# Substitutions in a minibinder against a PTS EIIA type-2 domain-containing protein

The target was a PTS EIIA type-2 domain-containing protein from Pseudomonadota.

Target sequence: MIRLSTRLVEGAVAADLICSGKSDLLAQLSVIAAENYFVDADAVLDGMVERERLGPTGFGGGTAIPHCKVSGIDMPVAVFVRLSKSVPYDAVDDEPVDLVCALISPAQDGASHLRALAEVSRLFRDEKFRAQLRGAADSSAMYAVLTFSEERDAA

Starting minibinder sequence: SLSPGEKEALRRRFQRDHPYLLIAAADAKNAGLPFETPSVRAFAEEEAREAGVDLDDLEIVFDLL

Computed backbone of the complex, before any changes:
């Protein structure tokens, strides 16, 4: 569940983002993160690029979770985007990616990172959940899909 | 114990069938968190159960990276 381990604010959700490729995607994700959280855009971008060198973060089914660790935050935060057109990502199934969750984790808390990664991955493995995100009319509808169980639990 | 060829076959199977688990294993290694770390072990036990994979196989994959 994204709500329990990962912070997601509405401004960090974008529908129909236009990207020219994987490098542009990572750059745009880092800017969105810096606009919505107390993180440095260059640190986020550099961290995601460095993590990709360990192995690609594309999970298949058109999904990817680029991620990094930064200082200055106390819990994982997320940027969630749906791309207007899929981009090549070197994903495990060689399919292009259109659903992306950038996961930015505290540098000193590897356990919180693994928990957040597991939660986002479970959502991405759910075919019905992916269909809901792809069918959402705009970023507000995407945000509602992403936080639906959080709103119900909070009530 | 598995031979090197058997370990590589296991890694390729996980890359094909459970790529998320390989990504998590790389992240744990990069963070200096061995498999026996309580949070890593709790994660691995739950994910092995959900993925329907043998926990011993998953531990081998964690140790390969």

All structures and binding effects described here, however plausible, were computed rather than measured.

## Step 1: I23L

Ile23, on the binder's second helix, rested against the target's Thr57 and Phe59. With leucine there, predicted affinity decreased, and the binder could not be placed reliably. The two side chains are equally large and similarly hydrophobic, so the fit beside Phe59 may have depended on isoleucine's branching close to the backbone.

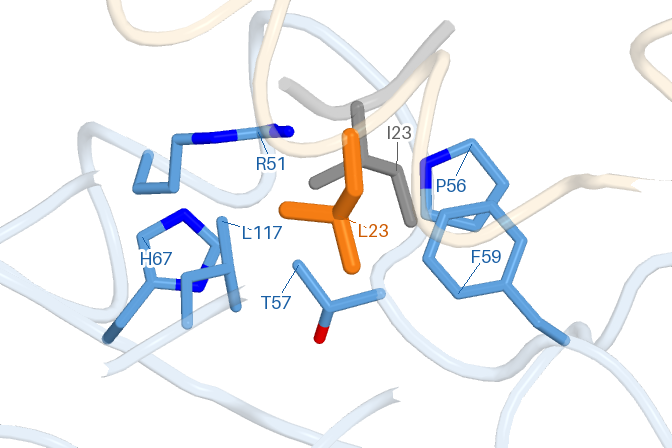
I23L near target Thr57, Phe59 and Leu117, with the old side chain in gray, the new one in orange and target residues in blue. Dashes in these pictures mark polar contacts in a single prediction; only those that persist from model to model count as bonds in the text.

## Step 2: A42E

Ala42, on the binder's third helix, had no lasting contact with the target. The prediction was essentially unchanged, and the parent sequence stayed. Glutamate found no partner either, although binder Tyr20 gained a hydrogen bond to target Arg125 and lost contact with Ala118.

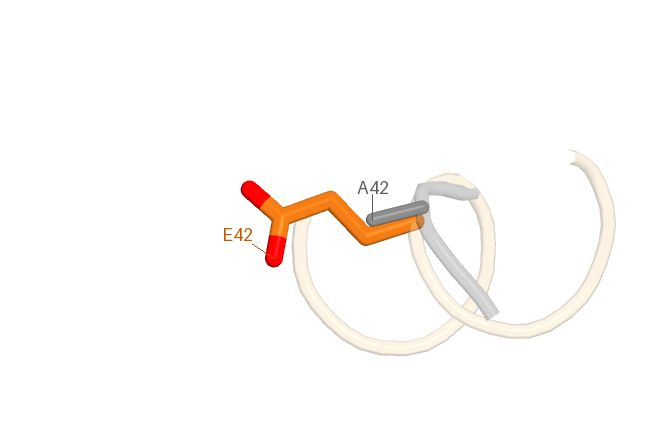
A42E, with no target residue close enough to draw.

## Step 3: N30S

Binder Asn30, on the second helix, lay against target Leu54. Serine came out level in the prediction and was not adopted. It gave up Leu54 and only grazed target Lys69, suggesting that the asparagine contact had contributed little.

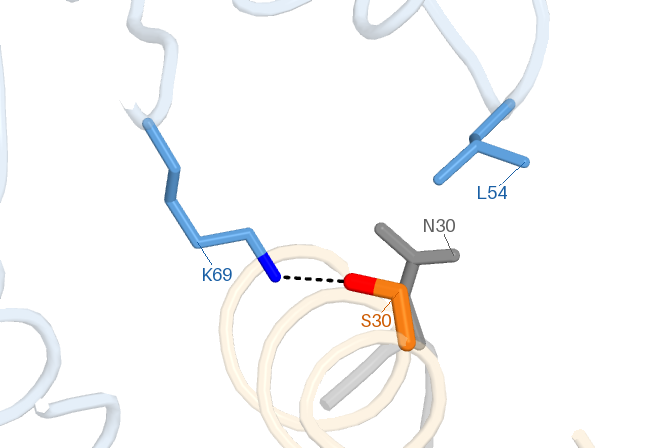
N30S with target Leu54 and Lys69.

## Step 4: Q15N + N30H + F43Q

Gln15, on the binder's first helix, brushed target Val92, while Asn30 met Leu54 and Phe43, on the third helix, covered Leu114. The predicted effect was strongly negative, and no dependable binding arrangement emerged. Putting a polar amide where an aromatic ring had shielded leucine was a plausible cause, but the substitutions could not be judged separately.

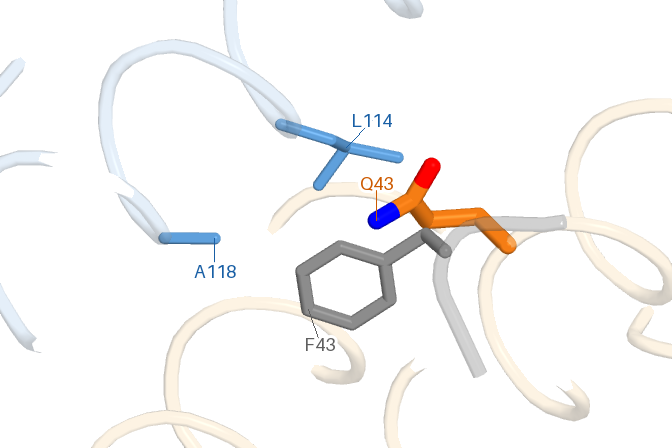
F43Q with target Leu114 and Ala118.

## Step 5: D27E + S39M + E47F

Asp27, on the binder's second helix, formed a salt bridge with target Arg51 and hydrogen bonds with His67 and His113. On the third helix, Ser39 skimmed target Ala111 and Glu47 paired with Arg122. This variant came out far behind in the prediction, with its placement uncertain. Lengthening one carboxylate and removing another may have disturbed both charged sites, and methionine may have added crowding.

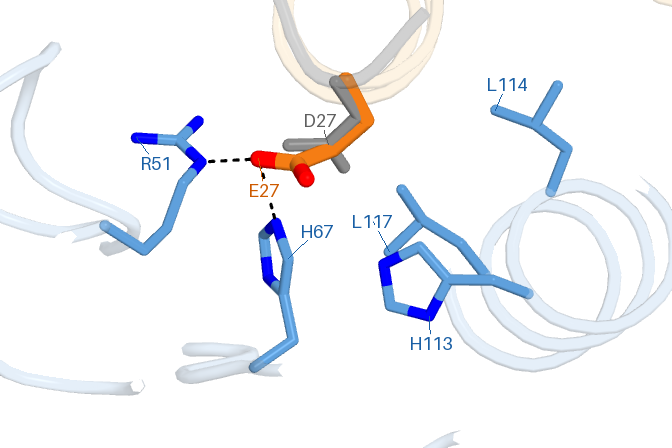
D27E with target Arg51, His67, His113, Leu114 and Leu117.

## Step 6: N30S + F43W + E50R

Binder Asn30 touched target Leu54, Phe43 lay on Leu114, and Glu50, farther along the third helix, just reached Arg122. Predicted affinity increased greatly, and this variant became the parent sequence.

Trp43 still covered target Leu114, Ser30 had no persistent partner, and Arg50 lay against target Arg122 despite their like charges. Binder Tyr20 lost its contact with target Ala118. Since N30S alone had been neutral, the gain probably involved the other substitutions. An indole offers more surface than a phenyl ring, and arginines can stack, but neither explanation was tested alone.

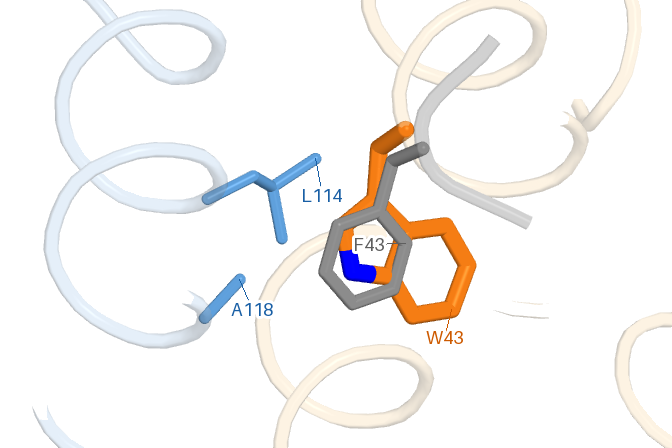
F43W with target Leu114 and Ala118.

## Step 7: Y20D

Tyr20, on the binder's second helix, leaned on target Phe59 and Arg125. Aspartate had a negative predicted effect and was not kept. It touched Phe59 and Ser121 and made a salt bridge with Arg125, which apparently did not repay the loss of the broad ring in this pose.

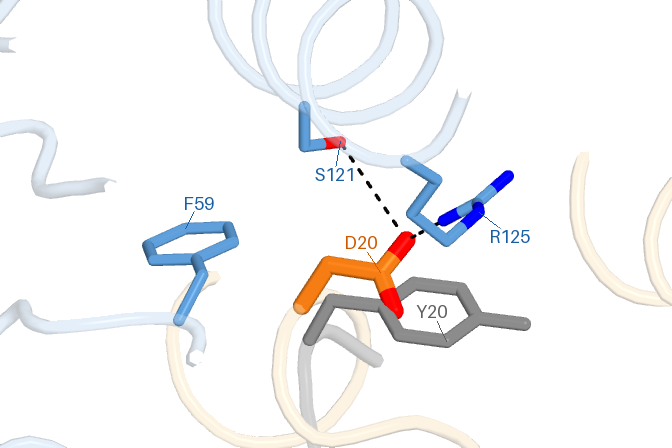
Y20D with target Phe59, Ser121 and Arg125.

## Step 8: D27E

Binder Asp27 still engaged target Arg51, His67 and His113. Substituting glutamate alone sharply decreased predicted affinity and left the binding geometry unresolved. Because the charge was conserved, the extra methylene probably carried the carboxylate out of register with its partners. This substitution could have sufficed to explain step 5.

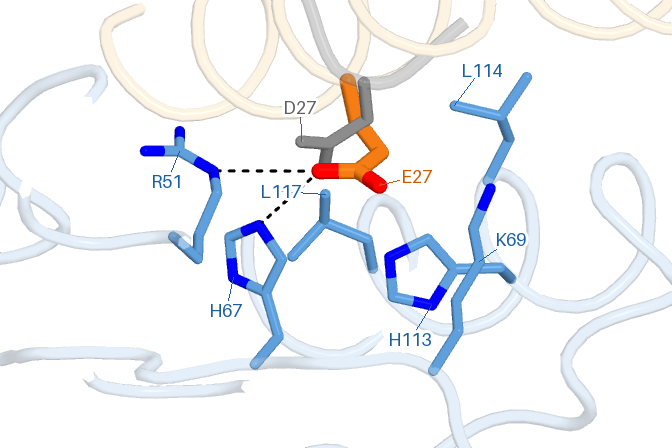
D27E with target Arg51, His67, Lys69 and His113.

## Step 9: Y20F

This substitution removed only the hydroxyl from binder Tyr20, which lay against target Phe59 and Arg125. The variant fell far behind in the prediction, although phenylalanine kept both contacts and added Ser121. The contacts did not explain so large a loss. As aspartate had cost less, a polar group near Arg125 may have mattered.

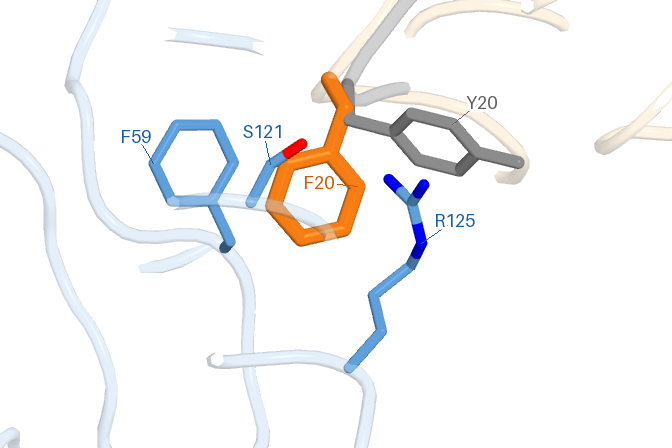
Y20F with target Phe59, Ser121 and Arg125.

## Step 10: Y20D + A25L + L33E

Binder Tyr20 contacted target Phe59 and Arg125, Ala25 on the same helix had no regular partner, and Leu33, in the following loop, grazed target Gly110. The predicted effect was positive, and all three substitutions entered the parent sequence.

The binder shifted on the target. Asp20 now touched target Ser121 and formed a salt bridge with Arg122, Glu33 paired with Lys69, and Leu25 remained uninvolved. Binder Pro19 gained target Arg125, while Ile23 and Asp27 both reached Leu117. Asp27 lay less closely against His113 but kept that hydrogen bond. Y20D alone had been unfavorable in the prediction, so its value seemed to depend on the accompanying substitutions and the new pose.

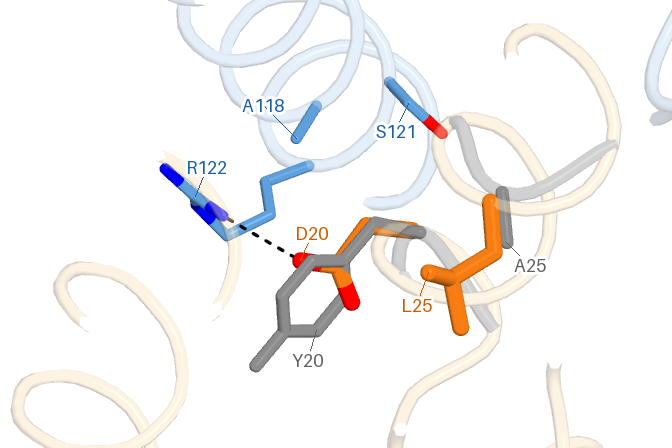
Y20D and A25L with target Ala118, Ser121 and Arg122, the old binder laid onto the new pose.

## Step 11: P34S

Pro34, in the binder loop between the second and third helices, had no consistent target contact. Serine came out ahead in the prediction and was carried forward. It made no lasting contact itself, and binder Glu33 lost its salt bridge to target Lys69, so the contacts did not account for the gain. A more flexible loop may have let the helices settle better.

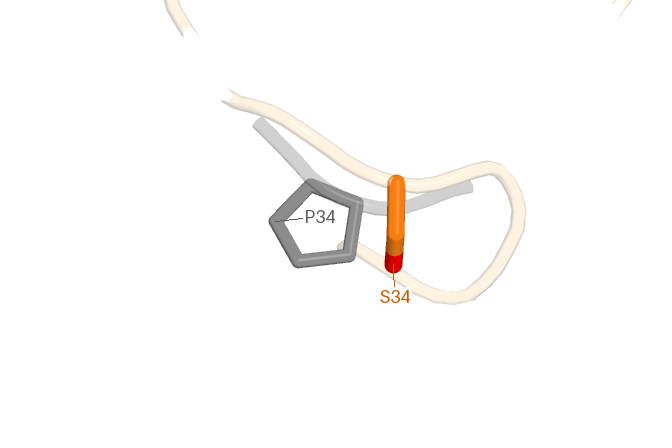
P34S, with no target residue within drawing range.

## Step 12: L64Q

Leu64, on the binder's fourth helix, did not engage the target. Predicted affinity held steady with glutamine, and the parent sequence was retained. The polar side chain likewise stayed out of the interface.

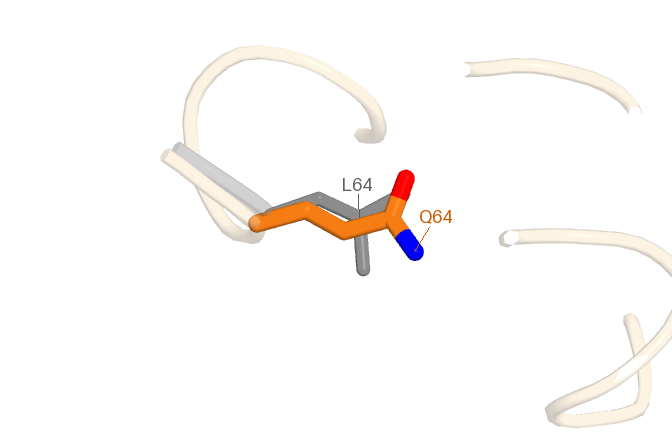
L64Q, with no target residue near enough to show.

## Step 13: D56E

Binder Asp56, also on the fourth helix, had no stable target partner. The predicted effect was neutral, and the substitution was dropped. Glutamate gained no contact, and the extra methylene that was so costly at position 27 apparently meant little here.

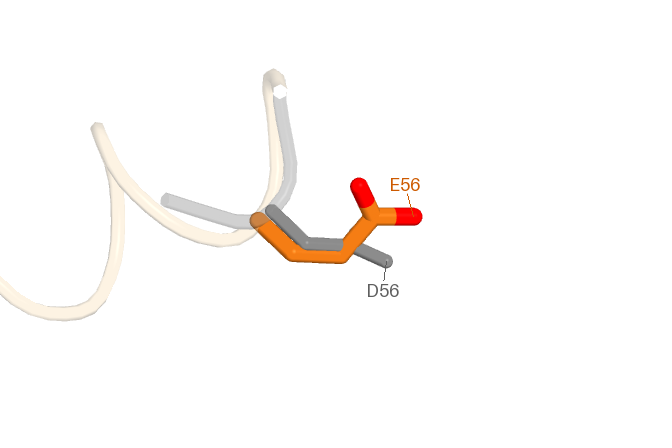
D56E, with no target residue close enough to appear.

## Step 14: A24N + D27L + E33D

Binder Ala24 lightly touched target Leu114, Leu117 and Ala118, Asp27 held Arg51, His67 and His113, and Glu33 brushed Lys69. Predicted affinity decreased steeply, and no trustworthy pose was found. Leucine can form neither the salt bridge nor the hydrogen bonds of Asp27, making it the leading suspect. Asparagine at position 24 could also have crowded a hydrophobic patch.

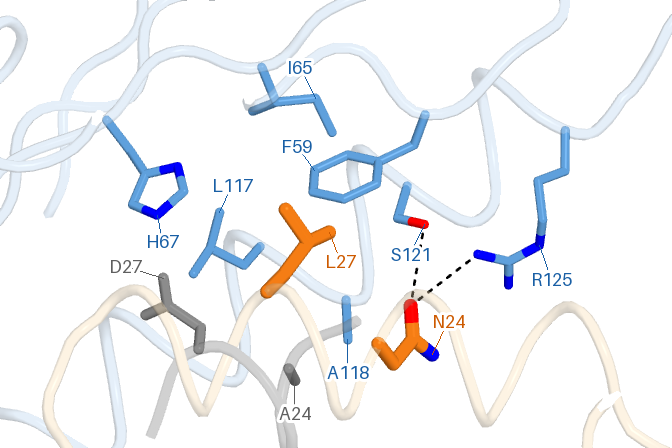
D27L and A24N with target residues including Phe59, His67, Leu117 and Ala118.

## Step 15: I23T + S30G + E46D

Binder Ile23 sat against target Phe59 and Leu117, Ser30 by now touched Leu54, and Glu46, on the third helix, formed a salt bridge with Arg115. The combination finished far behind in the prediction. Yet Thr23 kept both neighbors, Asp46 kept the bridge, and Gly30 still grazed Leu54. Threonine's smaller, more polar surface and glycine's poor helix propensity were possible causes, though neither was isolated.

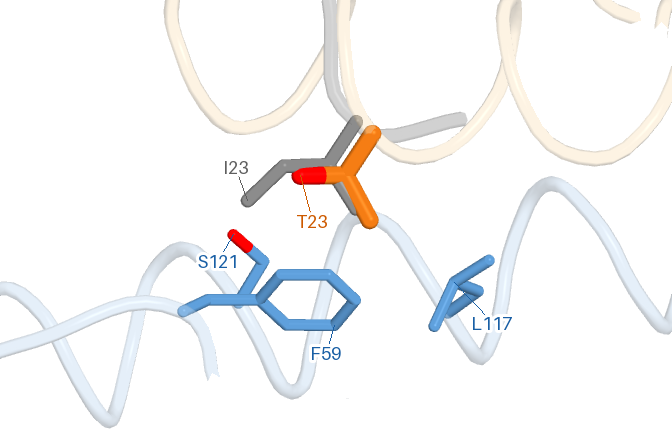
I23T with target Phe59, Leu117 and Ser121.

## Step 16: E47W

Glu47, on the binder's third helix, now made only glancing contact with target Arg122. Tryptophan had a strongly negative predicted effect, leaving the binder without a well-defined position. The bulky indole may not have fitted against the target helix, and its introduction also removed a negative charge near target Arg122 and binder Arg50.

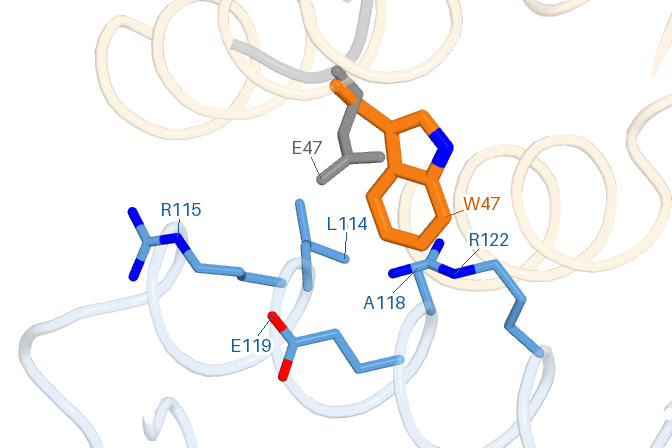
E47W with target Leu114, Arg115, Ala118, Glu119 and Arg122, the variant laid onto the earlier design's pose.

## Step 17: P19A + V40L + E47D

Pro19, at the start of the binder's second helix, rested on target Arg125. On the third helix, Val40 skimmed target Leu114 and Glu47 just met Arg122. Predicted affinity decreased greatly, and the pose became uncertain. Losing the proline ring, enlarging Val40 or shortening the acid's reach could each have contributed.

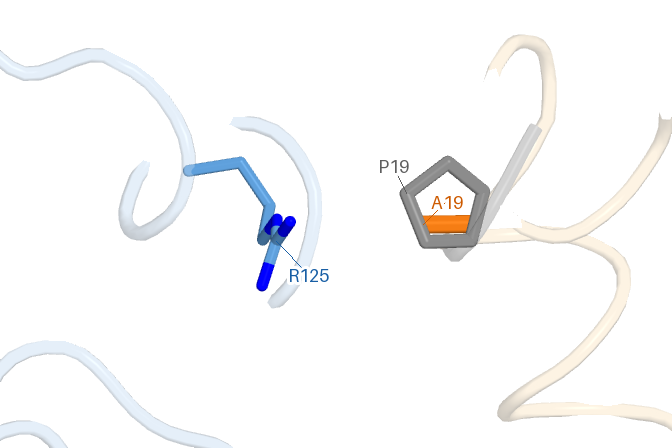
P19A with target Arg125, the variant laid onto the earlier design's pose.

## Step 18: E46R

Binder Glu46 was paired with target Arg115. Reversing its charge put the variant behind in the prediction. Arg46 still lay against Arg115, but repulsion probably replaced attraction, and binder Asp20 lost contact with target Ser121. The like-charge pairing tolerated at position 50 thus did not transfer to this site.

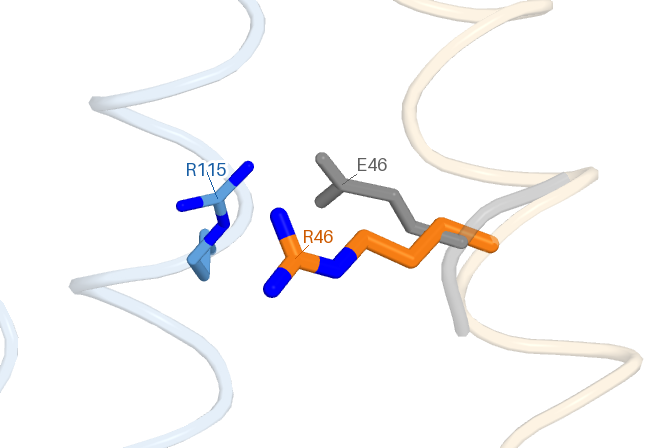
E46R with target Arg115.

## Step 19: A24R + S39N + R50H

Binder Ala24 lay just within reach of target Leu114, Leu117 and Ala118, Ser39 nestled against Gly110 and Ala111, and Arg50 ran alongside Arg122. The predicted effect was strongly negative, with no reliable placement of the binder. Larger side chains at positions 24 and 39 may have pushed the helices off the target, although the loss of Arg50 could also have mattered.

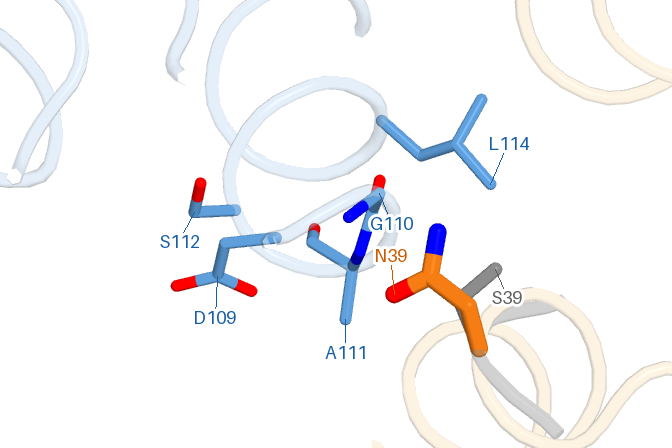
S39N with target Asp109, Gly110, Ala111, Ser112 and Leu114, the variant laid onto the earlier design's pose.

## The final design

The best design came from step 11 and carried Y20D + A25L + N30S + L33E + P34S + F43W + E50R. It came out far ahead of the starting design in the prediction, with a confidently modelled interface.

Final sequence: SLSPGEKEALRRRFQRDHPDLLIALADAKSAGESFETPSVRAWAEEEARRAGVDLDDLEIVFDLL

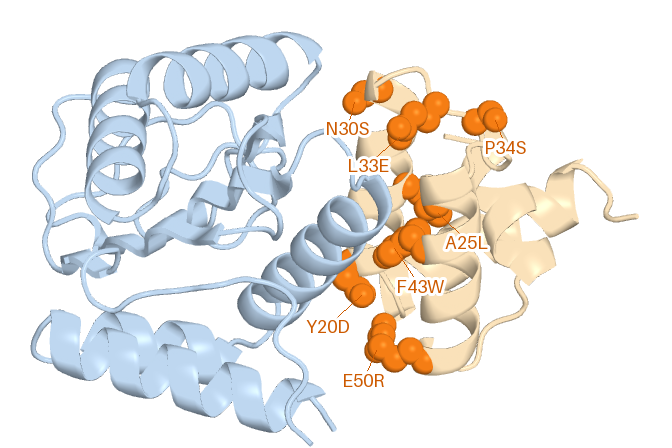
The final complex, with the target in pale blue, the binder in pale orange and side chains differing from the start as orange spheres.

## What the target wanted from a binder

The predictions favored an interface built from the binder's second and third helices. Its clearest requirement was aspartate at position 27, engaging target Arg51, His67 and His113, where even glutamate was poorly tolerated. Beside it, they favored isoleucine at 23 against target Phe59 and Leu117, and a large aromatic at 43. In the final model, Trp43 covered target Ala111, Leu114 and Arg115 and hydrogen-bonded to the backbone of Leu114.

Around this core, the predictions favored acids facing target arginines: Glu46 with Arg115 and, in the shifted pose only, Asp20 with Arg122. Binder Arg50 beside target Arg122 was an exception whose own contribution remained unknown. Compact binder residues completed the surface, with Pro19 on target Arg125, Ala28 on Leu114, Ser30 on Leu54, and Ser39 on Gly110 and Ala111.

The predictions argued against altering Asp27 or Ile23, placing a positive charge at 46, or putting a bulky aromatic at 47. Enlarging positions 24 and 39 also looked unfavorable, though only in combinations. The substitutions at 42, 56 and 64 made little predicted difference, but the gain at loop position 34 showed that a residue outside the interface could still matter.